Designing an antibody against a prevent-host-death protein

This site on a prevent-host-death protein from Bacteroidota poses a mixed chemical problem. Its helices offer aromatic and aliphatic side chains, a nearby strand offers backbone hydrogen bonds, and charges of both signs lie among them. A binder has to cover the greasy parts while giving the polar ones partners that make up for lost water.

The target sequence, possibly one domain of the protein, is: MNFPLYIYYELLIRLSAIDSELGEYLSTSQNDEVCILKTTNGRLVVPTEILKRQFEAPDLISTAELTELAKAFEANYQQD

The starting design is an antibody Fv: VH: EVQLQESGPSLVKPSQTLSLTCSVTGDSKSPTIISWIRKFPGNKLEYMGYIDYDDNVGYHPSLKSRISITRDTSKNQHYLQLSSVTTEDTATYYCANGYQEYWGEGTLVTVSA VL: DIVLTQSPATLSVTPGDSVSLSCRASQSIRKLLHWYQQKSHESPRLLIKYANNLESGIPSRFSGSGSGTDFTLSINSVETEDFGMYFCQQVYSNAQTFGGGTKLEIK

A model of the two together, with the target as the first chain:
């Protein structure tokens, strides 16, 4: 299941308010359970359920959930 | 500051494949997702699709059977191919970055016998 | 496809007037709508992202509002450089679409 491109940008903007070093969007790869969101500075592993909520009901994503996602950021992953 | 420039033939015959290049120049050092958009006579805009940094594509469903978006990272170039064109594909074609903050100048492609 | 209907098709004003341009979506798109300006012989210029976020470098006389199906672009005190075409774009679906445009012209 793929979401519109701007959903990934919206989520990245919200996470970047927590950690300004996440970088800019590069690509996504996802299945029914997780999305790998690659950025210029690393990658995020985002549960697809979080993306469904960002698409359908973004207010149902708590600050705690966003904070845990930002803390799990894998810096320098997929670096050239 | 990134600059985008479309290039390719301005005249294409019906049933042929339209092929355009988007060149990324300027001070851009970051990877860029490129979208293709076209503007028909009469000021109607149509989003065509995008390609991301890992060559994943997303195409507008109305074009999915005819469109191909690819890129060559070594040349900072992105390519649009649209097969089996008709006169209804006459339009100004633009490339834009993934945030659509920057657009190329656009190139008019006329499809005519 | 999600249809965006822009109205009016043409809006004739005198510099200094304040104006509102409408974009209506055929279904809810939340706030996933962008606004563009395009002047003759120029490329589109992004003005507003996500219904109400002013793009960097765009004069503060531009603003956007709305959610769901009804969206408005407002220009407070139109200047001579503001005349041209204005388009809305929905990014709610992968089948992204644009409105038909509103021409802002001098009265």
């Amino acid at each position: 299941m793929n979401f519109p491109l701007y959903i990934y940008y919206e989520l990245l903007i919200r996470l970047s308010a927590i950690d300004s070093e996440l970088g800019e969007y590069l690509s996504t790869s996802q299945n029914d359970e997780v999305c790998i969101l690659k950025t210029t500075n690393g990658r995020l592993v985002v549960p697809t359920e979080i993306l469904k909520r960002q698409f359908e009901a973004p207010d149902l994503i708590s600050t705690a959930e966003l904070t845990e996602l930002a803390k799990a950021f894998e810096a320098n992953y997929q670096q050239d | 500051e990134v600059q985008l420039q479309e290039s390719g033939p301005s005249l294409v015959k019906p049933s042929q494949t339209l092929s355009l290049t988007c060149s990324v120049t300027g001070d851009s050092k970051s990877p860029t997702i490129i979208s293709w958009i076209r503007k028909f006579p009469g000021n109607k805009l149509e989003y065509m699709g995008y390609i991301d940094y890992d060559d994943n594509v997303g195409y507008h469903p109305s074009l999915k059977s005819r469109i191909s978006i690819t890129r060559d990272t070594s040349k900072n170039q992105h390519y649009l191919q649209l097969s089996s064109v008709t006169t209804e594909d006459t339009a100004t074609y633009y490339c834009a970055n993934g945030y659509q903050e920057y657009w190329g100048e656009g190139t008019l492609v006329t499809v005519s016998a | 496809d999600i249809v965006l209907t822009q109205s009016p098709a043409t809006l004739s004003v005198t510099p200094g007037d304040s104006v509102s341009l409408s974009c209506r979506a055929s279904q809810s798109i939340r706030k996933l709508l962008h606004w563009y300006q395009q002047k003759s012989h120029e490329s589109p210029r992004l003005l507003i992202k996500y219904a109400n976020n002013l793009e960097s470098g765009i004069p503060s006389r531009f603003s956007g509002s709305g959610s769901g199906t009804d969206f408005t672009l407002s220009i407070n005190s139109v200047e001579t450089e503001d005349f041209g075409m204005y388009f809305c774009q929905q990014v709610y679906s992968n089948a992204q679409t644009f409105g038909g445009g509103t021409k802002l012209e001098i009265k």

Binder residues are marked HC (heavy chain) or LC (light chain), and unmarked residues belong to the target. Numbering runs sequentially along each chain rather than by an antibody scheme. Every structure and binding effect here is inferred by computation, and none has been measured. Each variant is made from the running best and compared with it, beginning with the starting design.

1. Problem: What follows from D to F at position 52, in HC CDR2? Solution: The replacement is predicted to be harmful. HC D52 rests against S27 on the target's strand, and with phenylalanine the complex cannot be modelled reliably. A large nonpolar ring probably fits poorly beside this small polar residue.

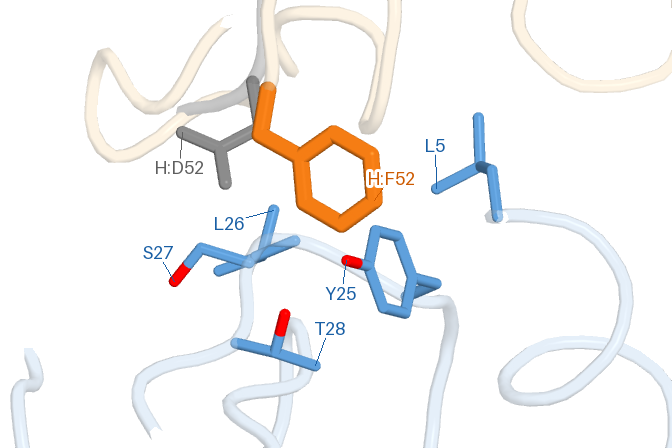
HC D to F at position 52, overlaid on the earlier pose near Y25, L26 and S27, with the old side chain gray, the new one orange and target residues blue. In every panel, a dashed line is a polar contact in that particular model; only those that persist from model to model count as bonds in the text.

2. Problem: How does D to N at position 52 in HC CDR2 fare together with Y to F at position 92 in LC CDR3? Solution: This variant scores below the running best. HC D52 adjoins S27 and LC Y92 leans on F55, but the variant's placement is uncertain. Both replacements largely keep shape, one removing a charge and the other a hydroxyl, and either could be responsible.

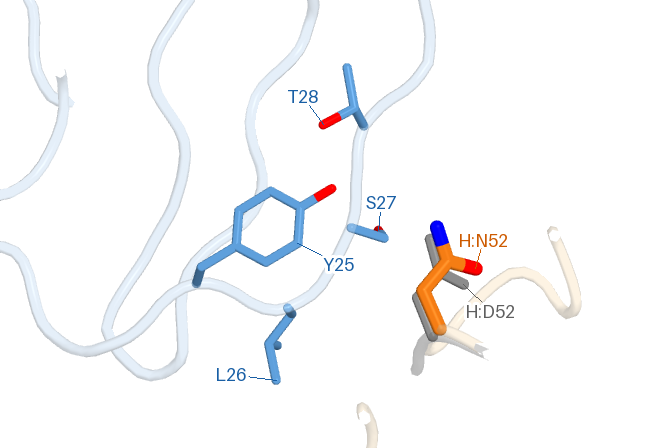
HC D to N at position 52, with Y25, L26, S27 and T28.

3. Problem: What is the effect of R to T at position 30, in LC CDR1? Solution: It is predicted to be harmless, though no improvement. LC R30 forms a salt bridge with E10, hydrogen-bonds to the backbone of Q54 and F55, and lies against F55 and P58. Threonine keeps none of this, and LC Y92 also leaves F55. New hydrogen bonds from HC D52 to Y25 and from the HC G98 backbone to Y9 may compensate. Arginine stays.

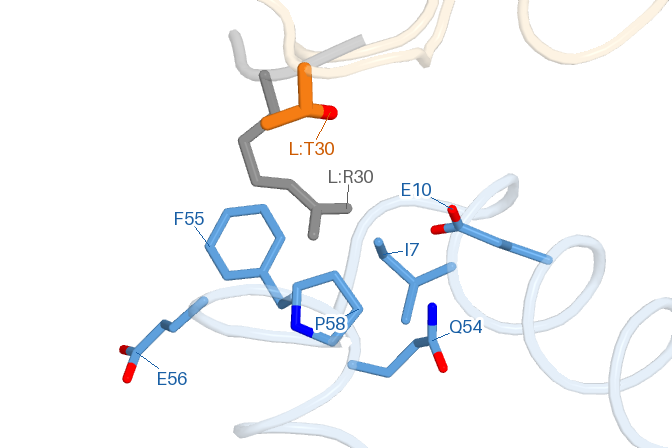
LC R to T at position 30, with E10, Q54, F55 and P58.

4. Problem: What does Y to D at position 99, in HC CDR3, do? Solution: Predicted binding is about unchanged. Aspartate touches Y9 as tyrosine does, but brings a negative charge near E24, and HC P31 loses contact with L26. The contacts do not explain why these drawbacks cost so little, though the ring seems dispensable. The variant is not kept.

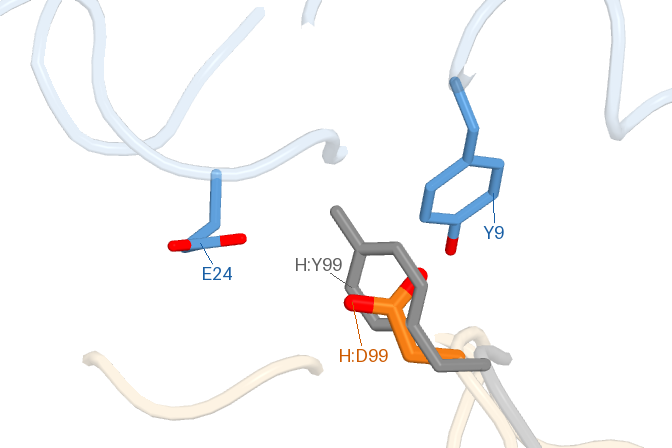
HC Y to D at position 99, with Y9 and E24.

5. Problem: How does the design respond to D to W at position 54, in HC CDR2? Solution: The replacement is predicted to diminish binding. HC D54 sits against S27, hydrogen-bonds to it and forms a salt bridge with K38. The tryptophan variant has no dependable bound structure, plausibly because a bulky neutral ring cannot stand in for a carboxylate serving both partners.

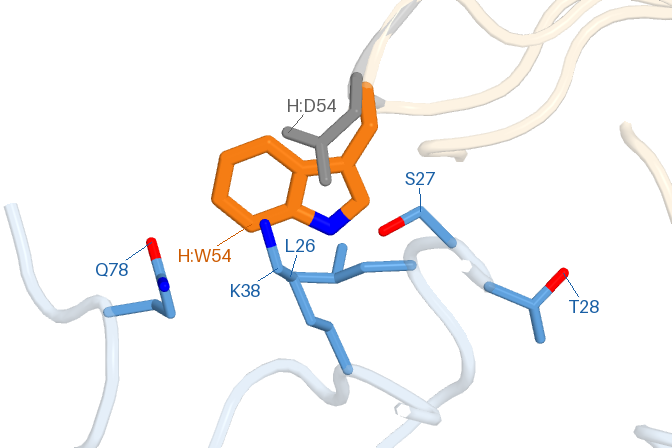
HC D to W at position 54, overlaid on the earlier pose near S27, T28 and K38.

6. Problem: What comes of Y to D at position 50, in HC CDR2? Solution: The prediction is that it is harmful. HC Y50 covers the helical residue L5, while the aspartate variant cannot be placed with confidence. A short, charged side chain would offer leucine little nonpolar surface and be costly to bury.

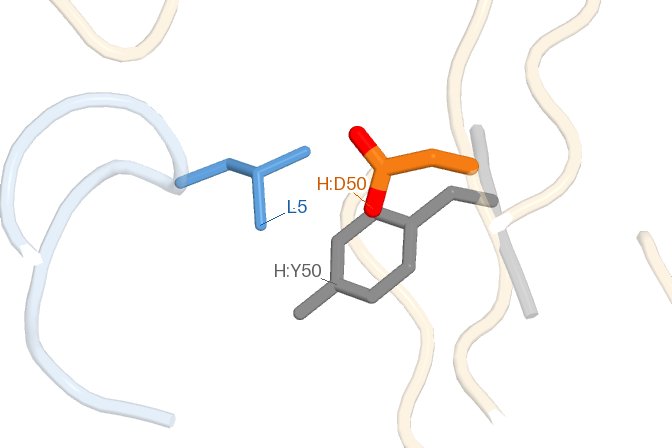
HC Y to D at position 50, with L5.

7. Problem: What happens with I to K at position 33 in HC CDR1 plus N to Q at position 94 in LC CDR3? Solution: The pair scores below the running best. HC I33 nestles against Y9 and Y25, and LC N94 meets P4, but the variant's contacts are uncertain. Lysine may bring an unpaired charge among the rings, or glutamine may be too long. This variant cannot separate the two.

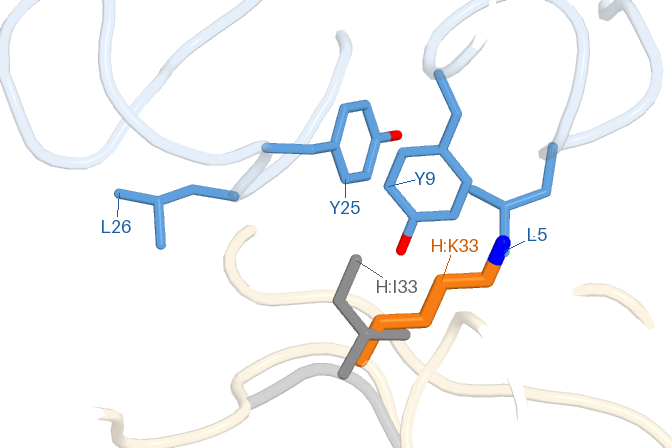
HC I to K at position 33, overlaid on the earlier pose near L5, Y9 and Y25.

8. Problem: Does G to S at position 98, in HC CDR3, matter? Solution: It is predicted to diminish binding. HC G98 only grazes Y6 and Y9, yet serine leaves the binding mode unresolved. Those light contacts explain little. Perhaps the loop needs glycine's backbone freedom or has no room for a side chain.

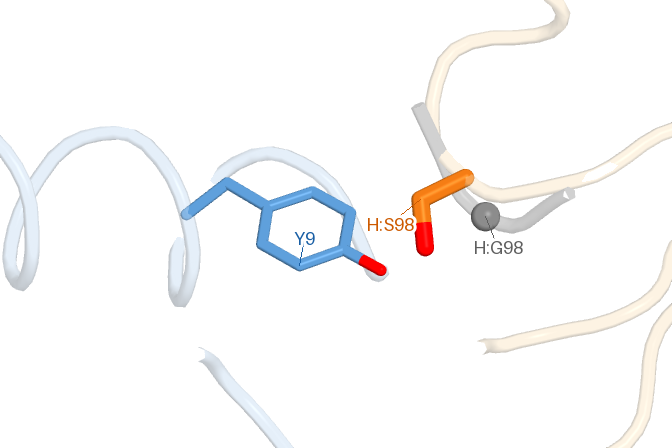
HC G to S at position 98, overlaid on the earlier pose near Y9.

9. Problem: How do Y to H at position 50 in HC CDR2 and G to P at position 98 in HC CDR3 fare together? Solution: They are predicted to be harmful, and no reliable complex emerges. Histidine would give L5 a smaller, more polar cover than tyrosine, and proline would constrain the loop beside Y6 and Y9. Both ideas fit variants 6 and 8, but neither replacement is isolated here.

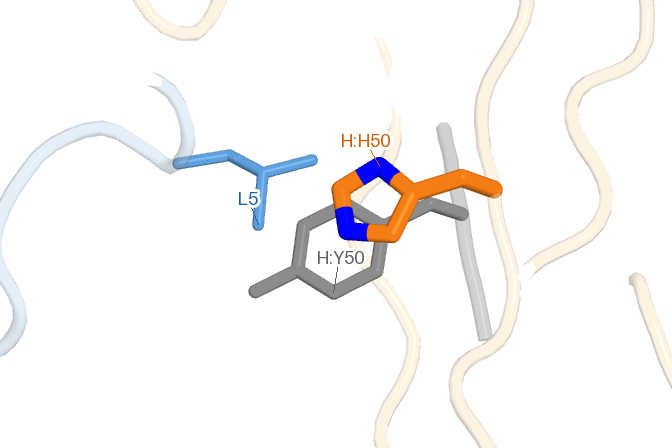
HC Y to H at position 50, with L5.

10. Problem: What results from V to S at position 91, in LC CDR3? Solution: This replacement is predicted to boost binding, and the variant becomes the running best. Serine, like valine, contacts Y6. Meanwhile LC Y50 gains a hydrogen bond to the Y6 backbone, and LC R30 loses its bond to the Q54 backbone. The smaller side chain may let Y6 settle more comfortably against the LC.

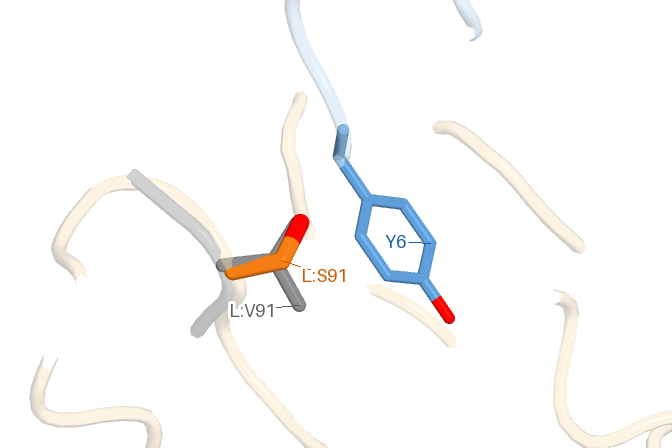
LC V to S at position 91, with Y6.

11. Problem: What does S to T at position 30, in HC CDR1, bring? Solution: The variant scores about level with the running best. HC S30 makes no lasting contact with the target, whereas threonine reaches E24. A nonpolar touch on a charged loop residue is probably worth little, and serine stays.

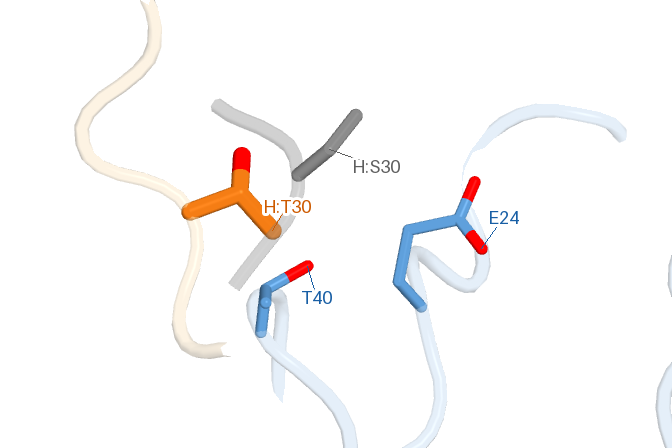
HC S to T at position 30, with E24 and T40.

12. Problem: What is the outcome of Y to V at position 92, in LC CDR3? Solution: It is predicted to be very harmful. LC Y92 lies against F55, and the valine variant has no trustworthy placement. Valine may be too short to replace the ring. That contact also disappears in variant 3 without penalty, however, so tyrosine may do more, such as shaping its own loop.

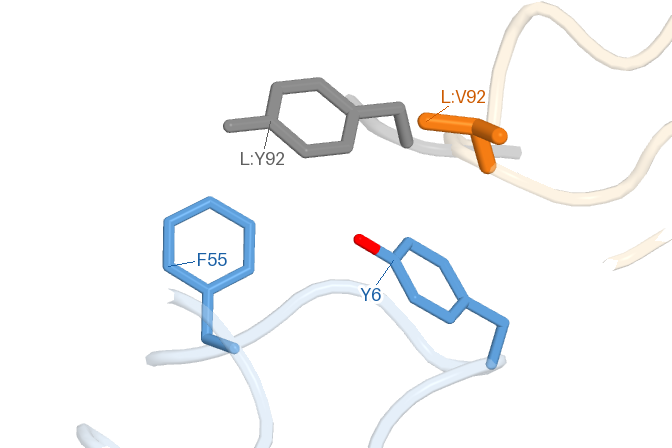
LC Y to V at position 92, with Y6 and F55.

13. Problem: How does L to V at position 32 in LC CDR1 combine with S to T at position 93 in LC CDR3? Solution: The variant scores far below the running best. LC L32 only brushes Y6, I7 and E10, and LC S93 hardly meets P4, yet the modelled complex becomes unreliable. Such faint contacts do not explain the loss. Both new side chains branch next to the backbone, and either might distort its loop.

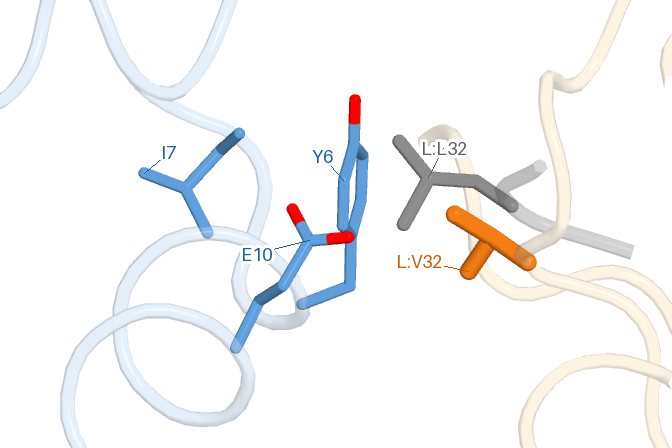
LC L to V at position 32, with Y6, I7 and E10.

14. Problem: What follows from Y to W at position 53, in HC CDR2? Solution: It is predicted to diminish binding sharply. HC Y53 lies against L26 and shares a backbone-to-backbone hydrogen bond with it. With tryptophan, the arrangement is uncertain. Backbone pairing needs precise geometry, which the larger ring may upset.

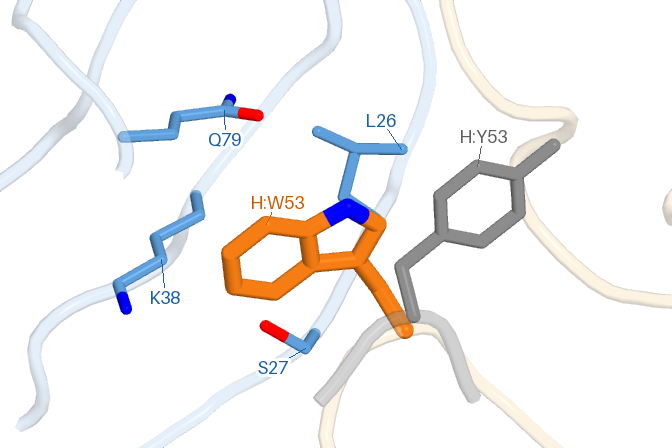
HC Y to W at position 53, with L26, S27 and K38.

15. Problem: What do I to V at position 33 in HC CDR1 and N to D at position 94 in LC CDR3 do together? Solution: The pair is predicted to be helpful, and both enter the running best. At this stage HC I33 touches L5 and Y25, and valine keeps only Y25. Its neighbour HC T32 now meets L26 and hydrogen-bonds to the Y25 backbone. LC N94 merely skims F3, P4 and L5, whereas aspartate rests on P4 and hydrogen-bonds to the L5 backbone. A carboxylate suits the free backbone NH groups at the start of a helix, and valine may let its loop approach more closely. Neither can be credited alone.

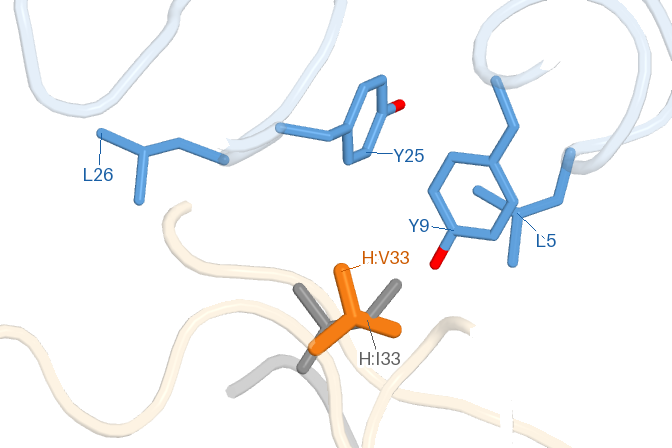
HC I to V at position 33, with L5, Y9, Y25 and L26.

16. Problem: How does Y to L at position 50, in LC CDR2, fare? Solution: It scores below the running best. LC Y50 spans Y6, E10 and I13 and hydrogen-bonds to the Y6 backbone, while leucine retains only E10. The HC T32 bond to the Y25 backbone and the LC D94 contact with P4 also vanish. The broad ring likely steadies the helix in a way leucine cannot.

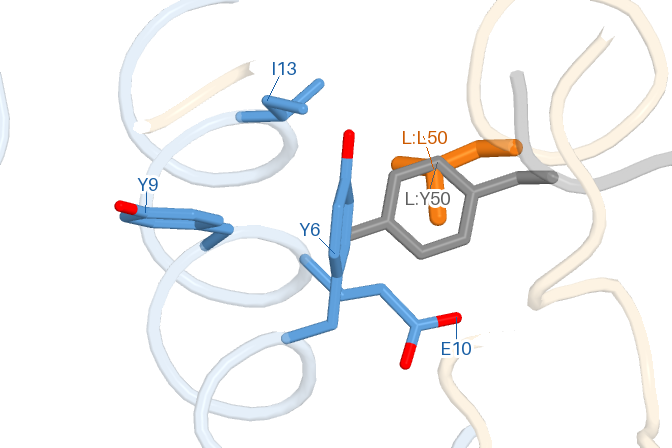
LC Y to L at position 50, with Y6, E10 and I13.

17. Problem: What is the effect of Y to K at position 99, in HC CDR3? Solution: The replacement is predicted to boost binding and is carried forward. HC Y99 touches Y9 and I13. Lysine gives up I13 but keeps Y9, forms a salt bridge with E24 and hydrogen-bonds through its backbone to Y6. HC D52 gains a hydrogen bond to Y25 and LC L32 meets E10, while LC Y50 loses its bond to the Y6 backbone. Tyrosine, aspartate and lysine all reach Y9, so the advantage plausibly comes from pairing with E24, even though the like charge in variant 4 carries no clear penalty.

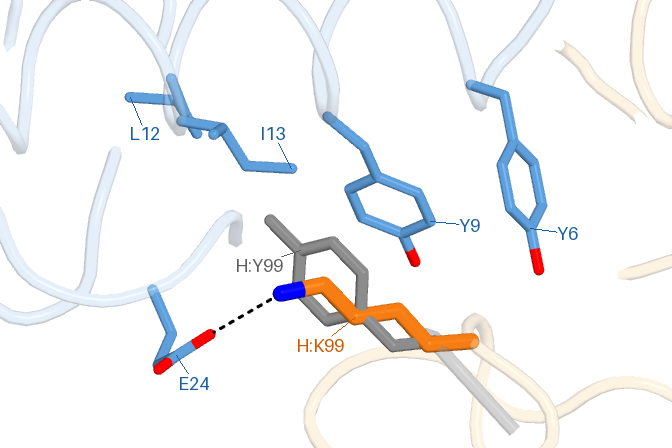
HC Y to K at position 99, with Y6, Y9, I13 and E24.

The best design overall is variant 17, which scores far above the start and has a confidently predicted interface. It carries I to V at position 33 and Y to K at position 99 in the HC, and V to S at position 91 and N to D at position 94 in the LC.

Its sequence is: VH: EVQLQESGPSLVKPSQTLSLTCSVTGDSKSPTVISWIRKFPGNKLEYMGYIDYDDNVGYHPSLKSRISITRDTSKNQHYLQLSSVTTEDTATYYCANGKQEYWGEGTLVTVSA VL: DIVLTQSPATLSVTPGDSVSLSCRASQSIRKLLHWYQQKSHESPRLLIKYANNLESGIPSRFSGSGSGTDFTLSINSVETEDFGMYFCQQSYSDAQTFGGGTKLEIK

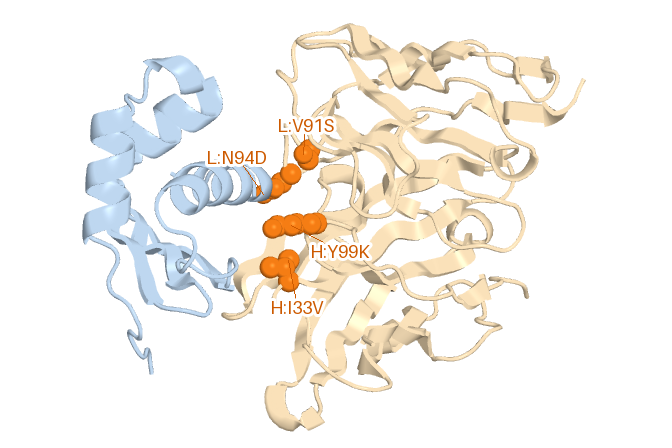
The final complex, with the target pale blue, the binder pale orange and side chains that differ from the start as orange spheres.

Along the target's first helix, the predictions favor tyrosine at HC 50 over L5 and at LC 50 over Y6, E10 and I13, with a small serine at LC 91 beside Y6. HC 98 does best as glycine and HC 99 as lysine, long enough to cross Y9 and pair with E24. Valine at HC 33 against Y25 and aspartate at LC 94 by the L5 backbone are favored as a pair. On the strand, the predictions favor HC Y53 pairing with L26 and aspartates at HC 52 and 54 beside S27 and K38. Tyrosine is preferred at LC 92 near F55, while HC 30 and LC 30 each tolerate threonine. The changes to avoid are extra bulk along the strand, smaller side chains in place of the tyrosines at HC 50, LC 50 and LC 92, and the joint introduction of branching next to the backbone at LC 32 and 93.